Mutating an antibody Fv against a PriCT-2 domain protein

The starting design was an antibody Fv set against a PriCT-2 domain-containing protein from Paenibacillaceae. All structures and binding effects here were model predictions, and experiments might show otherwise.

Target sequence: MRSLWKHRFDIVALLAYIDPAYLTYQEWLNVGMALKYEGYTASDWDEWSKRDMARYHPGECFKKWTTFEGTGGKPITGATITQMAKDNGWLPRSGTEDRELGLGR

Starting design: VH: EVQLVESGGGLVQPGRSLKLSCLASGSSISDTWLKWIRQAPGKGLEWVASISPDGDDIYYADTVKGRFTISRDNARNTLYLQMTSLRSEDTALYYCAAIDYTASGSAKYFWGPGTVVTVSS VL: EIVLTQSPTTMAASPGEKVTLNCLASSSDGYFTWYQQKSGASPKLWIYGTSNLASGVPNRFSGSGSGTSYSLAISSMEAEDVATYYCLHRDEDDKQTFGAGTKLELK

The two are predicted to dock like this:
Amino acid sequence: MRSLWKHRFDIVALLAYIDPAYLTYQEWLNVGMALKYEGYTASDWDEWSKRDMARYHPGECFKKWTTFEGTGGKPITGATITQMAKDNGWLPRSGTEDRELGLGR
Amino acid sequence: EVQLVESGGGLVQPGRSLKLSCLASGSSISDTWLKWIRQAPGKGLEWVASISPDGDDIYYADTVKGRFTISRDNARNTLYLQMTSLRSEDTALYYCAAIDYTASGSAKYFWGPGTVVTVSS
Amino acid sequence: EIVLTQSPTTMAASPGEKVTLNCLASSSDGYFTWYQQKSGASPKLWIYGTSNLASGVPNRFSGSGSGTSYSLAISSMEAEDVATYYCLHRDEDDKQTFGAGTKLELK
């Protein structure tokens, strides 16, 4: 398996830039849908959701996850999470780190 | 800040029906779970029902399941509790409650003053 | 079905005294919260997620616990702390159970 590629593009790491306490309910659902679309788990969504300690409901993520069948039109993808992270100060790594990883010098 | 005001309580005979409303003002409640909590005279708090922001997840206490229906109308900023087959043990002050974040980002739980339901022959 | 046992049922404390209120759960699963209710008033969220103080709660309050044993503590009693305190458990199906409450009075 290509675990190096998954680690390099780990959308879950971007959640560190996104505080669920400042999201609307629909934005919070969009994160869950994006995680499911990209092949992550309900546990990944639940663990991040715990940062909204005042609104957090045990079991909610797992129940809601089973209802995500894809939107009726355009799917919500990891691009949604990437954009949210950028809006909160995340900077995409430059090509320098990718060159170091991929050079085989 | 959100303000919650319950209405619709009253004196009713056992077996009758009553619909409670909870109107929110000051801000939208569409992004938060809403719940009904009741308190019988001289007694502690009892959770009655909860409803998710989108209305898709609904939970009831065993004591009211099958008799009470919680619903919400986000466009009207209102929560409802339809009560049927009322019993004397349903006599209580009924609160609606919501959590929201203050302007400073701190969480606060907002409660209404409650509406009194008395079930008596 | 979870049962919450709050102890003591009633407690009196002098100003400046340390106060500890206990909540014993029949099951360790779930999410624990404390509410304060003053006589004639609606309840207020006091402590959520076991140990987080709600907005406006004085720092003399703290919450702790794990497994089946949870506590609300006041490091130094003040007259304004007179109230009934309820613990609440919330399970994965959002079923919520209140304890019977502890009435804290001024000695």
């Amino acid at each position: 398996m290509r675990s190096l590629w998954k680690h390099r593009f780990d959308i879950v790491a971007l959640l560190a830039y996104i505080d669920p306490a400042y999201l609307t309910y629909q934005e919070w659902l969009n994160v869950g849908m994006a995680l499911k679309y990209e092949g992550y788990t309900a546990s990944d969504w639940d663990e991040w959701s715990k940062r909204d300690m005042a609104r957090y409901h045990p079991g909610e993520c797992f129940k809601k996850w089973t209802t995500f069948e894809g939107t009726g039109g355009k799917p919500i993808t990891g691009a949604t999470i990437t954009q949210m992270a950028k809006d909160n100060g995340w900077l995409p790594r430059s090509g320098t780190e990718d060159r170091e990883l991929g050079l085989g010098r | 800040e959100v303000q919650l005001v319950e209405s619709g309580g009253g004196l009713v005979q056992p077996g009758r029906s009553l619909k409670l409303s909870c109107l929110a003002s000051g801000s939208s409640i569409s992004d938060t779970w809403l719940k009904w909590i009741r308190q019988a005279p001289g007694k502690g708090l009892e959770w009655v029902a909860s409803i998710s922001p989108d209305g898709d997840d609904i939970y009831y206490a065993d004591t009211v399941k099958g008799r009470f229906t919680i619903s919400r109308d986000n466009a009207r900023n209102t929560l409802y509790l339809q009560m049927t087959s009322l019993r004397s043990e349903d006599t209580a002050l009924y609160y609606c409650a919501a959590i929201d974040y203050t302007a400073s980002g701190s969480a606060k739980y907002f409660w209404g003053p409650g509406t009194v339901v008395t079930v008596s022959s | 079905e979870i049962v919450l046992t709050q102890s003591p049922t009633t407690m009196a404390a002098s100003p400046g005294e340390k106060v500890t209120l206990n909540c014993l759960a029949s099951s360790s699963d779930g999410y624990f919260t404390w509410y304060q209710q003053k006589s004639g008033a609606s309840p207020k969220l006091w402590i959520y997620g076991t140990s987080n103080l709600a907005s406006g709660v004085p720092n003399r309050f703290s919450g702790s616990g794990s497994g089946t044993s949870y506590s609300l503590a006041i490091s130094s009693m003040e007259a304004e702390d007179v109230a009934t305190y309820y613990c609440l458990h919330r399970d994965e199906d959002d079923k919520q159970t209140f304890g019977a409450g502890t009435k804290l009075e001024l000695k």

Residues marked HC (heavy chain) or LC (light chain) belong to the binder, and all others to the target. Numbering is sequential along each chain rather than by an antibody scheme.

HC Asp31, Pro53 and Asp54 gathered around target Tyr25, while HC Asp54, Asp56 and Asp57 formed salt bridges with Lys64. HC Trp33 lay against His57 and Glu60, and HC Tyr101 reached Ala21 and the Asp52–Arg55 stretch. The LC followed the target loop from Met53 to Pro58. Each round mutated the reference, meaning the best design so far.

Round 1. The mutations were HC Asp31→Ala, LC Tyr48→Phe and LC Asn52→Gln. HC Asp31 had touched Thr24 and Tyr25, hydrogen-bonding to the latter's backbone. LC Tyr48, a framework residue, had rested on Met53 and Ala54, and LC Asn52 had grazed Met53. The variant was predicted to hold the target more loosely than the reference. It had no reliable pose. Alanine cannot make the side-chain hydrogen bond, a possible but unisolated cause.

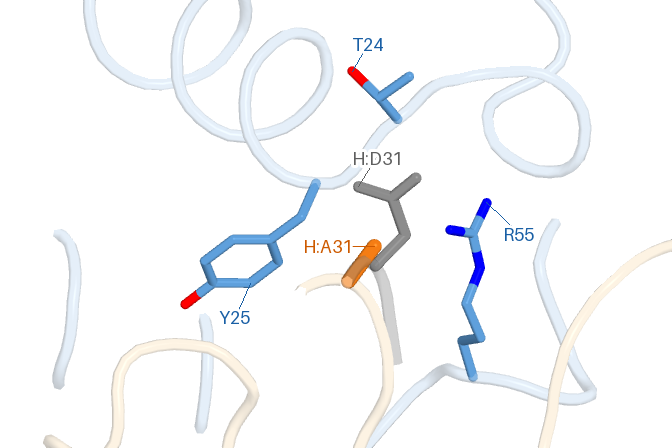
HC Asp31→Ala near target Thr24, Tyr25 and Arg55, with the old side chain gray, the new one orange and target residues blue. Only one of the repeated predictions is pictured each time, with dashes for its possible hydrogen bonds; the text counts only contacts that most of the models share.

Round 2. HC Trp33→Ser and Tyr101→Gln were combined with LC Asp93→Gln. The tryptophan had hydrogen-bonded to Glu60, the tyrosine to Asp52, and the aspartate had paired with Lys63. For predicted binding, the set was harmful. The model could not place the variant with confidence, plausibly because two broad aromatic surfaces went at once.

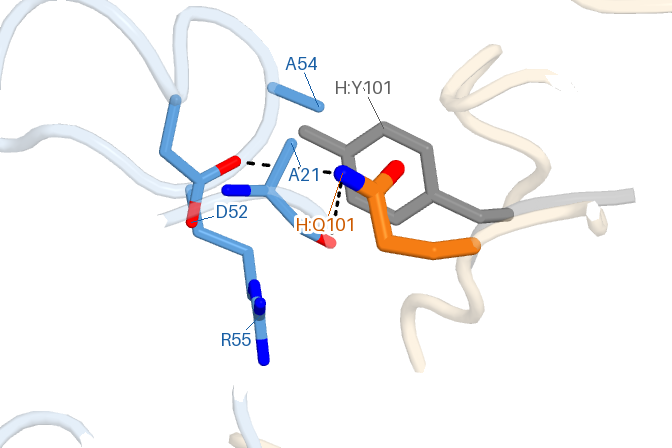
HC Tyr101→Gln with target Ala21, Asp52, Ala54 and Arg55.

Round 3. LC Asp93→Gln and Asp94→Gly replaced CDR-L3 residues that had made a salt bridge with Lys63 and a hydrogen bond with His57, respectively. Computed scoring placed the pair about level with the reference, which was retained. Neither new residue kept a steady contact, but HC Asp57 picked up a salt bridge with Lys63, perhaps compensating.

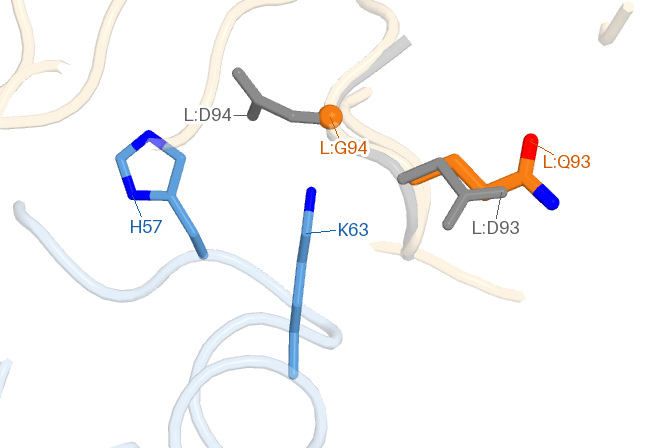
LC Asp93→Gln and Asp94→Gly with target His57 and Lys63.

Round 4. HC Asp54→Glu lengthened a CDR-H2 residue that had bonded to both Tyr25 and Lys64, and LC Tyr48→Lys replaced the ring over Met53 and Ala54. The modelled grip was looser than the reference's. No dependable pose emerged. Glutamate may have overreached a site spaced for aspartate, or lysine may have suited its nonpolar neighbours poorly.

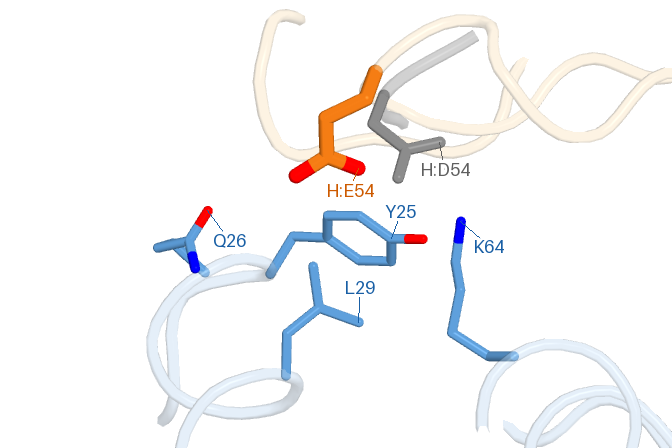
HC Asp54→Glu with target Tyr25, Gln26, Leu29 and Lys64, the variant laid onto the earlier design's pose.

Round 5. LC Tyr48→Arg, at the same Met53 and Ala54 patch, came with LC Asp91→Val, where the aspartate had only brushed Pro58. The pair was very harmful to predicted binding. The pose was again uncertain. Both mutations made the LC more positive, which may be unwelcome against a face bearing Arg55, Lys63 and Lys64.

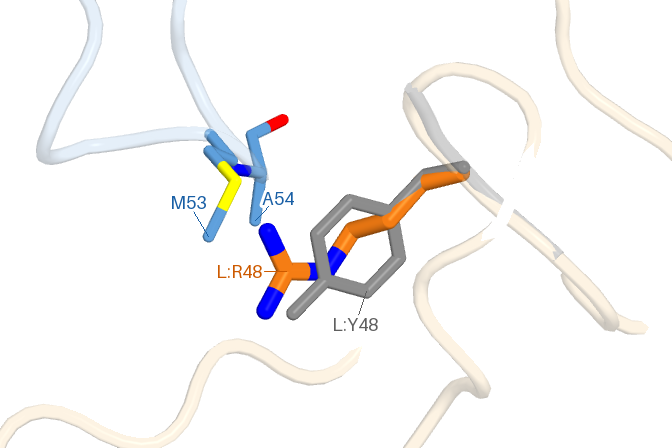
LC Tyr48→Arg with target Met53 and Ala54, the variant laid onto the earlier design's pose.

Round 6. The mutations were HC Trp33→Tyr and Ser104→Asp. The CDR-H1 tryptophan had covered His57 and Glu60, while the CDR-H3 serine had no steady partner. Computed scoring placed the variant above the reference, and both mutations were carried forward. HC Tyr33 kept those contacts, including the Glu60 hydrogen bond, and added Tyr25 and Arg55. The narrower ring probably fitted better between the target's segments, though HC Asp104, which made no lasting contact, could have helped indirectly. Bonds from HC Tyr59 and LC Asp93 to Lys63, and from LC Asp94 to His57, were lost.

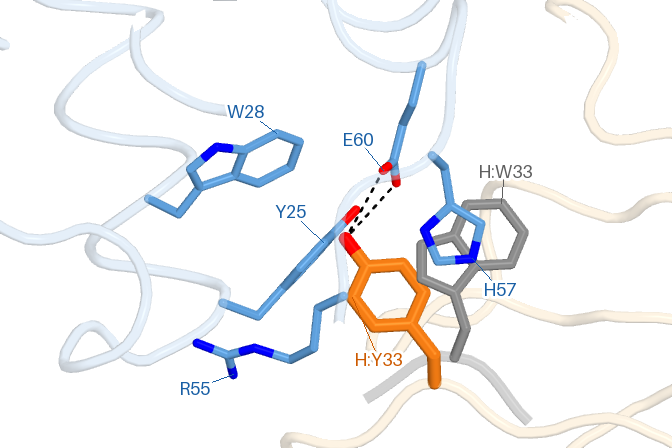
HC Trp33→Tyr with target Tyr25, Trp28, Arg55, His57 and Glu60.

Round 7. HC Tyr59→Arg and Tyr101→Phe were joined by LC Tyr48→Lys. HC Tyr59 had skimmed Lys63, HC Tyr101 had hydrogen-bonded to Asp52 and the Ala54 backbone, and LC Tyr48 had lain on Met53 and Ala54. The variant was predicted to hold on far more loosely than the reference. It could not be placed reliably. The missing HC Tyr101 hydroxyl and the added positive charge, some of it near Lys63, were both plausible causes.

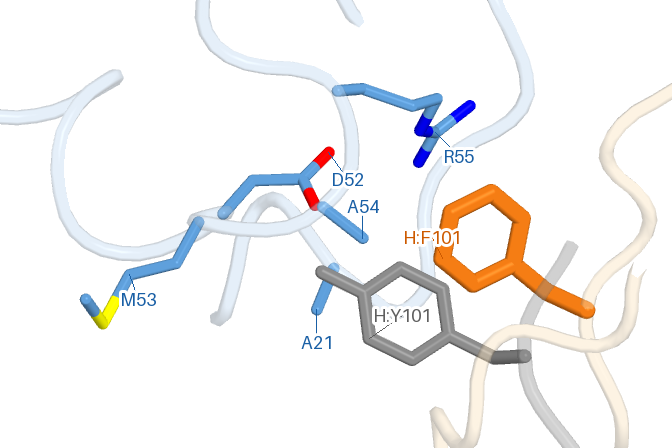
HC Tyr101→Phe with target Ala21, Asp52, Met53, Ala54 and Arg55.

Round 8. HC Asp57→Asn neutralized a residue that had paired with Lys64 while sitting close to the like-charged Glu60. LC Tyr48→Lys again replaced the contact with Met53 and Ala54. For predicted binding, the combination was very harmful. There was no trustworthy pose. Any relief near Glu60 may have been outweighed by giving up the salt bridge, or by the LC lysine.

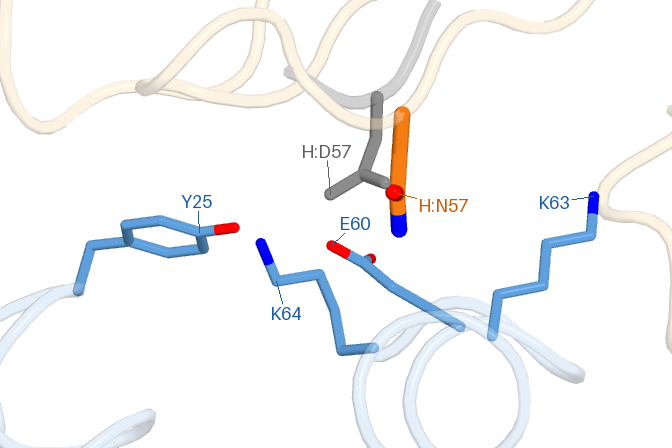
HC Asp57→Asn with target Tyr25, Glu60, Lys63 and Lys64.

Round 9. The mutations were HC Thr32→Asn, Tyr33→Trp and Ile99→Leu. The threonine had no steady contact, the tyrosine had spanned Tyr25, Arg55, His57 and Glu60, and the isoleucine had touched Ala54. Computed scoring put the variant below the reference. HC Asn32 stayed uninvolved and HC Leu99 added Arg55, but HC Trp33 touched only His57 and Glu60, with no hydrogen bond. This supported a preference for tyrosine without isolating it.

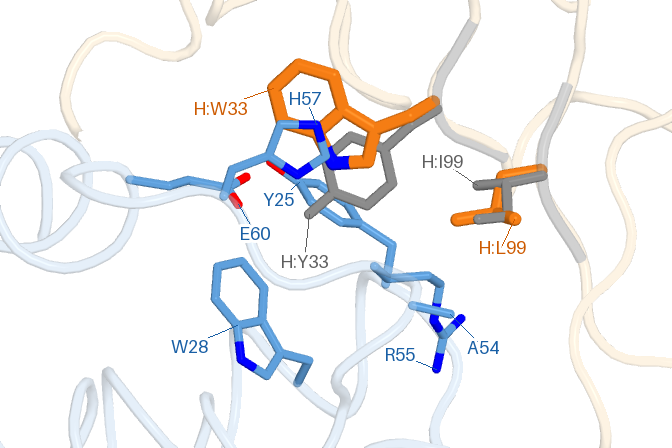
HC Tyr33→Trp and Ile99→Leu with target Tyr25, Trp28, Ala54, Arg55, His57 and Glu60.

Round 10. HC Tyr101→Leu removed the ring that had met Ala21, Asp52, Ala54 and Arg55. LC Arg90→Asp reversed the charge of a residue that had touched His57 and hydrogen-bonded to the Tyr56 backbone. The predicted hold was much looser than the reference's. HC Leu101 touched only Arg55, while LC Asp90 bonded to His57 and met Pro58. New contacts from HC Ile99 to Arg55 and from the HC Asp104 backbone to Tyr22 apparently did not make up for the shorter side chains.

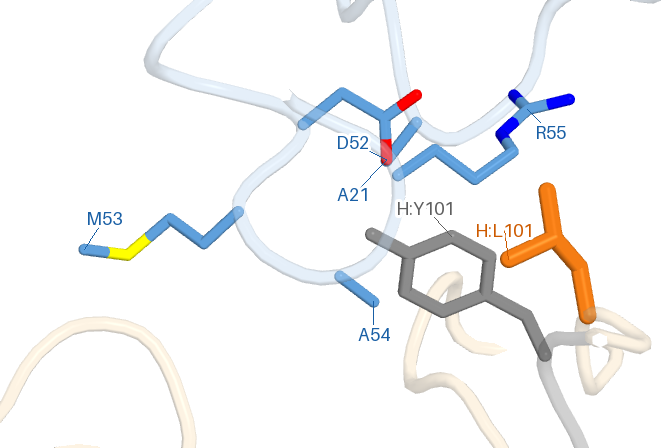
HC Tyr101→Leu with target Ala21, Asp52, Met53, Ala54 and Arg55.

Round 11. HC Tyr101→Arg replaced that same ring, with its bonds to Asp52 and Ala54, and HC Ala103→Ser changed a residue with no steady partner. For predicted binding, the pair was beneficial, and it became the reference. HC Arg101 lay along Tyr22, Leu23 and Thr24 and hydrogen-bonded to the Tyr22 backbone. HC Thr102 gained a backbone-to-backbone bond with Ala21, HC Ser103 brushed Tyr22 and HC Ile99 reached Arg55, while LC Tyr31 left Met53. The gain probably came from CDR-H3 settling onto a different patch, helped by arginine's length and hydrogen-bond donors.

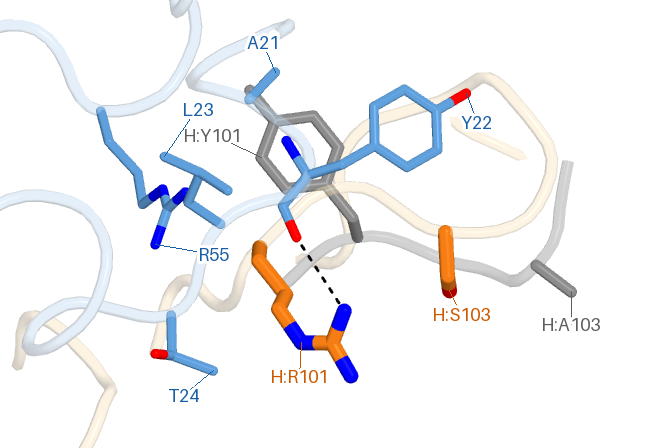
HC Tyr101→Arg and Ala103→Ser with target Ala21, Tyr22, Leu23, Thr24 and Arg55, the old binder laid onto the new pose.

Round 12. The mutations were LC Tyr31→Phe, Tyr48→Asn and Asp91→Glu. The old residues had respectively met Tyr56, covered Met53 and Ala54, and grazed Pro58. Computed scoring left the variant about level with the reference, and it was not adopted. LC Phe31 spread across Lys50, Met53 and Tyr56, LC Asn48 kept Met53, and LC Glu91 still only grazed Pro58. HC Tyr109 and LC Arg90 picked up Ala54, so a ring at LC 48 seemed dispensable when neighbours filled in.

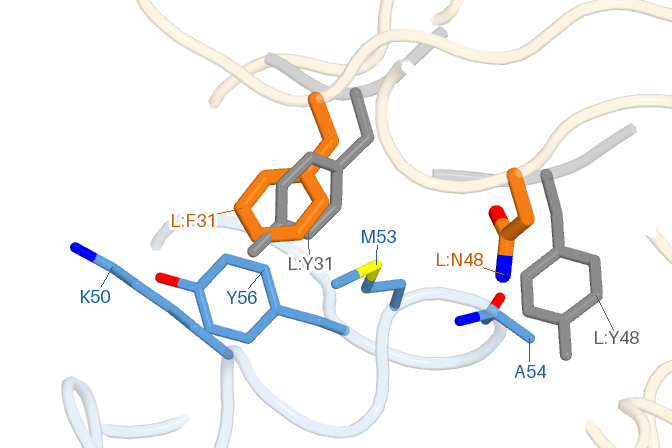
LC Tyr31→Phe and Tyr48→Asn with target Lys50, Met53, Ala54 and Tyr56.

Round 13. HC Thr102→Asp came with LC Glu92→Ser and Lys95→Leu. The threonine had bonded to the Ala21 backbone and touched Tyr22, the glutamate had rested on Pro58, and the lysine had no steady contact. The variant was predicted to hold on more loosely than the reference. HC Asp102 and LC Leu95 had no lasting partner, and HC Arg101 lost Leu23, Thr24 and its Tyr22 bond. New backbone bonds from LC Ser92 to Gly59 and HC Asp104 to Tyr22 seemingly failed to offset the unseating of CDR-H3.

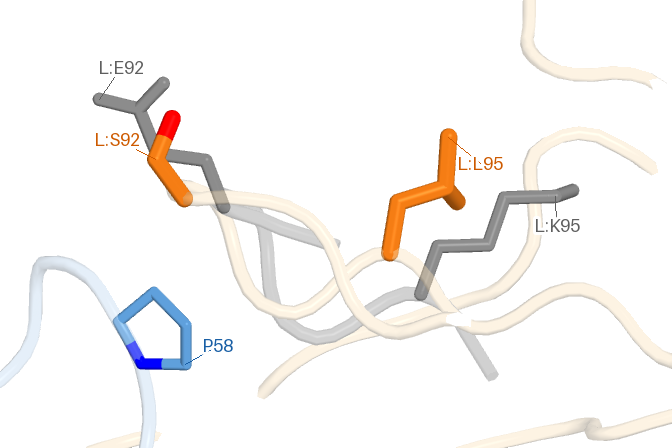
LC Glu92→Ser and Lys95→Leu with target Pro58.

Round 14. HC Ile99→Leu altered the contact with Ala54 and Arg55, and LC Arg90→Ser shortened a residue that had hydrogen-bonded to His57 and the Tyr56 backbone. The pair was very harmful to predicted binding. HC Leu99 kept only Arg55, and LC Ser90 merely skimmed Pro58. HC Arg101 shifted to Ala21, leaving Leu23 and Thr24, which suggested that the disturbance had spread along CDR-H3.

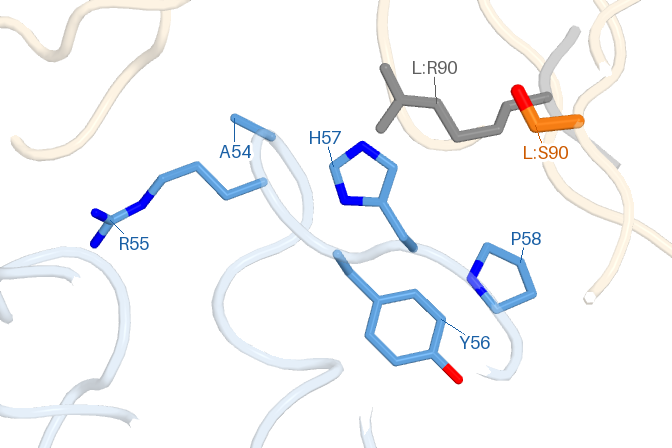
LC Arg90→Ser with target Ala54, Arg55, Tyr56, His57 and Pro58.

Round 15. HC Ser106→Arg changed a residue with no steady contact, and LC Glu92→Ser trimmed the one resting on Pro58. Computed scoring placed the pair about level with the reference, which stood. HC Arg106 found no partner, and LC Ser92 lightly touched Pro58 and Gly59. The glutamate's contact appeared to matter little.

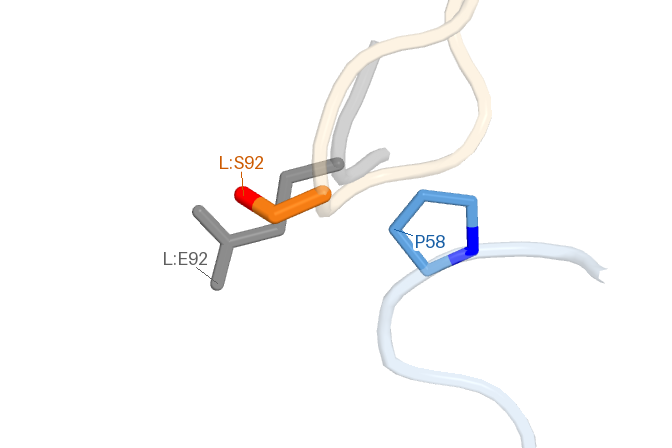
LC Glu92→Ser with target Pro58.

Round 16. The mutations were LC Arg90→Ser, Glu92→Ser and Asp93→Ser. The arginine had bonded to Tyr56 and His57, the glutamate had met Pro58, and the aspartate no longer had a steady partner. The modelled hold was far looser than the reference's. The serines only brushed Pro58 or Gly59. HC Asp31 gained a salt bridge with Arg55, but HC Arg101 left Leu23 and Thr24 and came near that same positive residue, and HC Thr102 lost its Ala21 bond. Displacement of CDR-H3 was again a likely cost.

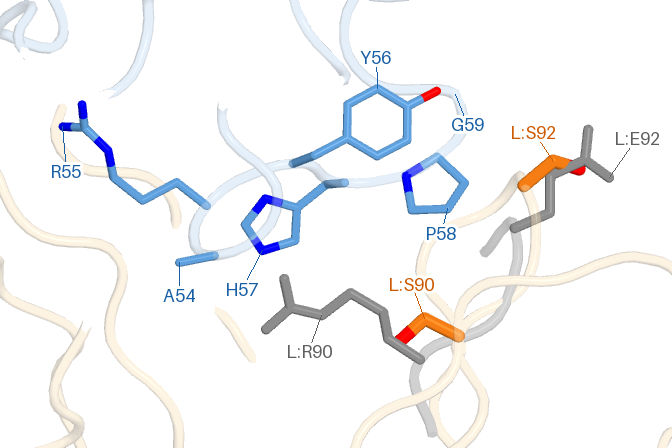
LC Arg90→Ser and Glu92→Ser with target Ala54, Arg55, Tyr56, His57, Pro58 and Gly59.

Round 17. HC Tyr109→Glu, at a position with no steady contact, accompanied LC Arg90→Ser and Glu92→Ser, whose old side chains had met Tyr56, His57 and Pro58. For predicted binding, the set was beneficial, and it became the reference. HC Glu109 and LC Ser90 made no lasting contact, LC Ser92 grazed Pro58 and Gly59, and LC Asp94 lacked a hydrogen bond to His57. No new contact explained the gain. Unlike in rounds 14 and 16, however, HC Arg101 stayed on Leu23 and Thr24. Added negative charge or a change in loop support may have helped.

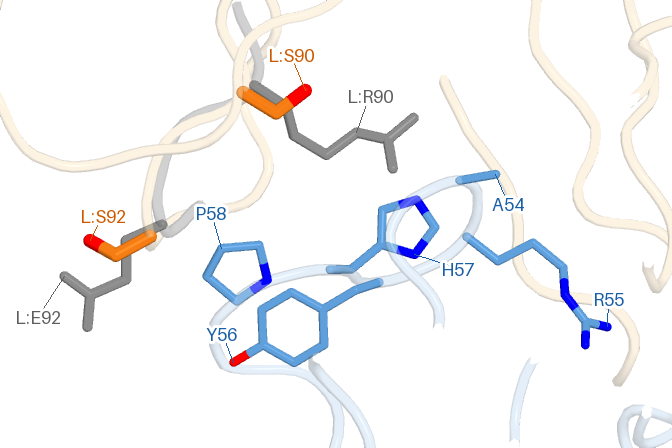
LC Arg90→Ser and Glu92→Ser with target Ala54, Arg55, Tyr56, His57 and Pro58.

The round 17 design was the best overall, with a confidently modelled interface and far better predicted binding than the start. It carried HC Trp33→Tyr, Tyr101→Arg, Ala103→Ser, Ser104→Asp and Tyr109→Glu, with LC Arg90→Ser and Glu92→Ser.

Final design: VH: EVQLVESGGGLVQPGRSLKLSCLASGSSISDTYLKWIRQAPGKGLEWVASISPDGDDIYYADTVKGRFTISRDNARNTLYLQMTSLRSEDTALYYCAAIDRTSDGSAKEFWGPGTVVTVSS VL: EIVLTQSPTTMAASPGEKVTLNCLASSSDGYFTWYQQKSGASPKLWIYGTSNLASGVPNRFSGSGSGTSYSLAISSMEAEDVATYYCLHSDSDDKQTFGAGTKLELK

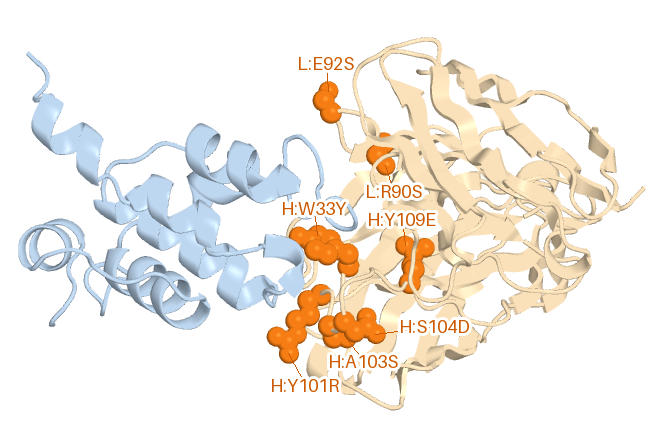
The final complex, with the target pale blue, the binder pale orange and side chains that differ from the start as orange spheres.

The predictions favored tyrosine at HC 33, bridging Tyr25, Arg55, His57 and Glu60, with HC Asp31, Pro53 and Asp54 around Tyr25. They favored aspartates at HC 54, 56 and 57 facing Lys64 and Lys63. In CDR-H3, the preferred arrangement put branched, nonpolar HC Ile99 on Ala54 and Arg55, and long HC Arg101 with compact HC Thr102 along Ala21 to Thr24. LC Tyr31 and Tyr48 covered the loop from Met53 to Pro58, where phenylalanine and asparagine, respectively, were tolerated together.

Because mutations came in groups, the cautions were tentative. The predictions disfavored variants with lysine or arginine at LC 48, leucine at HC 99 or aspartate at HC 102. Replacing LC Arg90 was favored only alongside HC Glu109 and LC Ser92. Once CDR-H3 lay along Ala21 to Thr24, every variant that drew HC Arg101 off Leu23 and Thr24 was predicted to bind less well.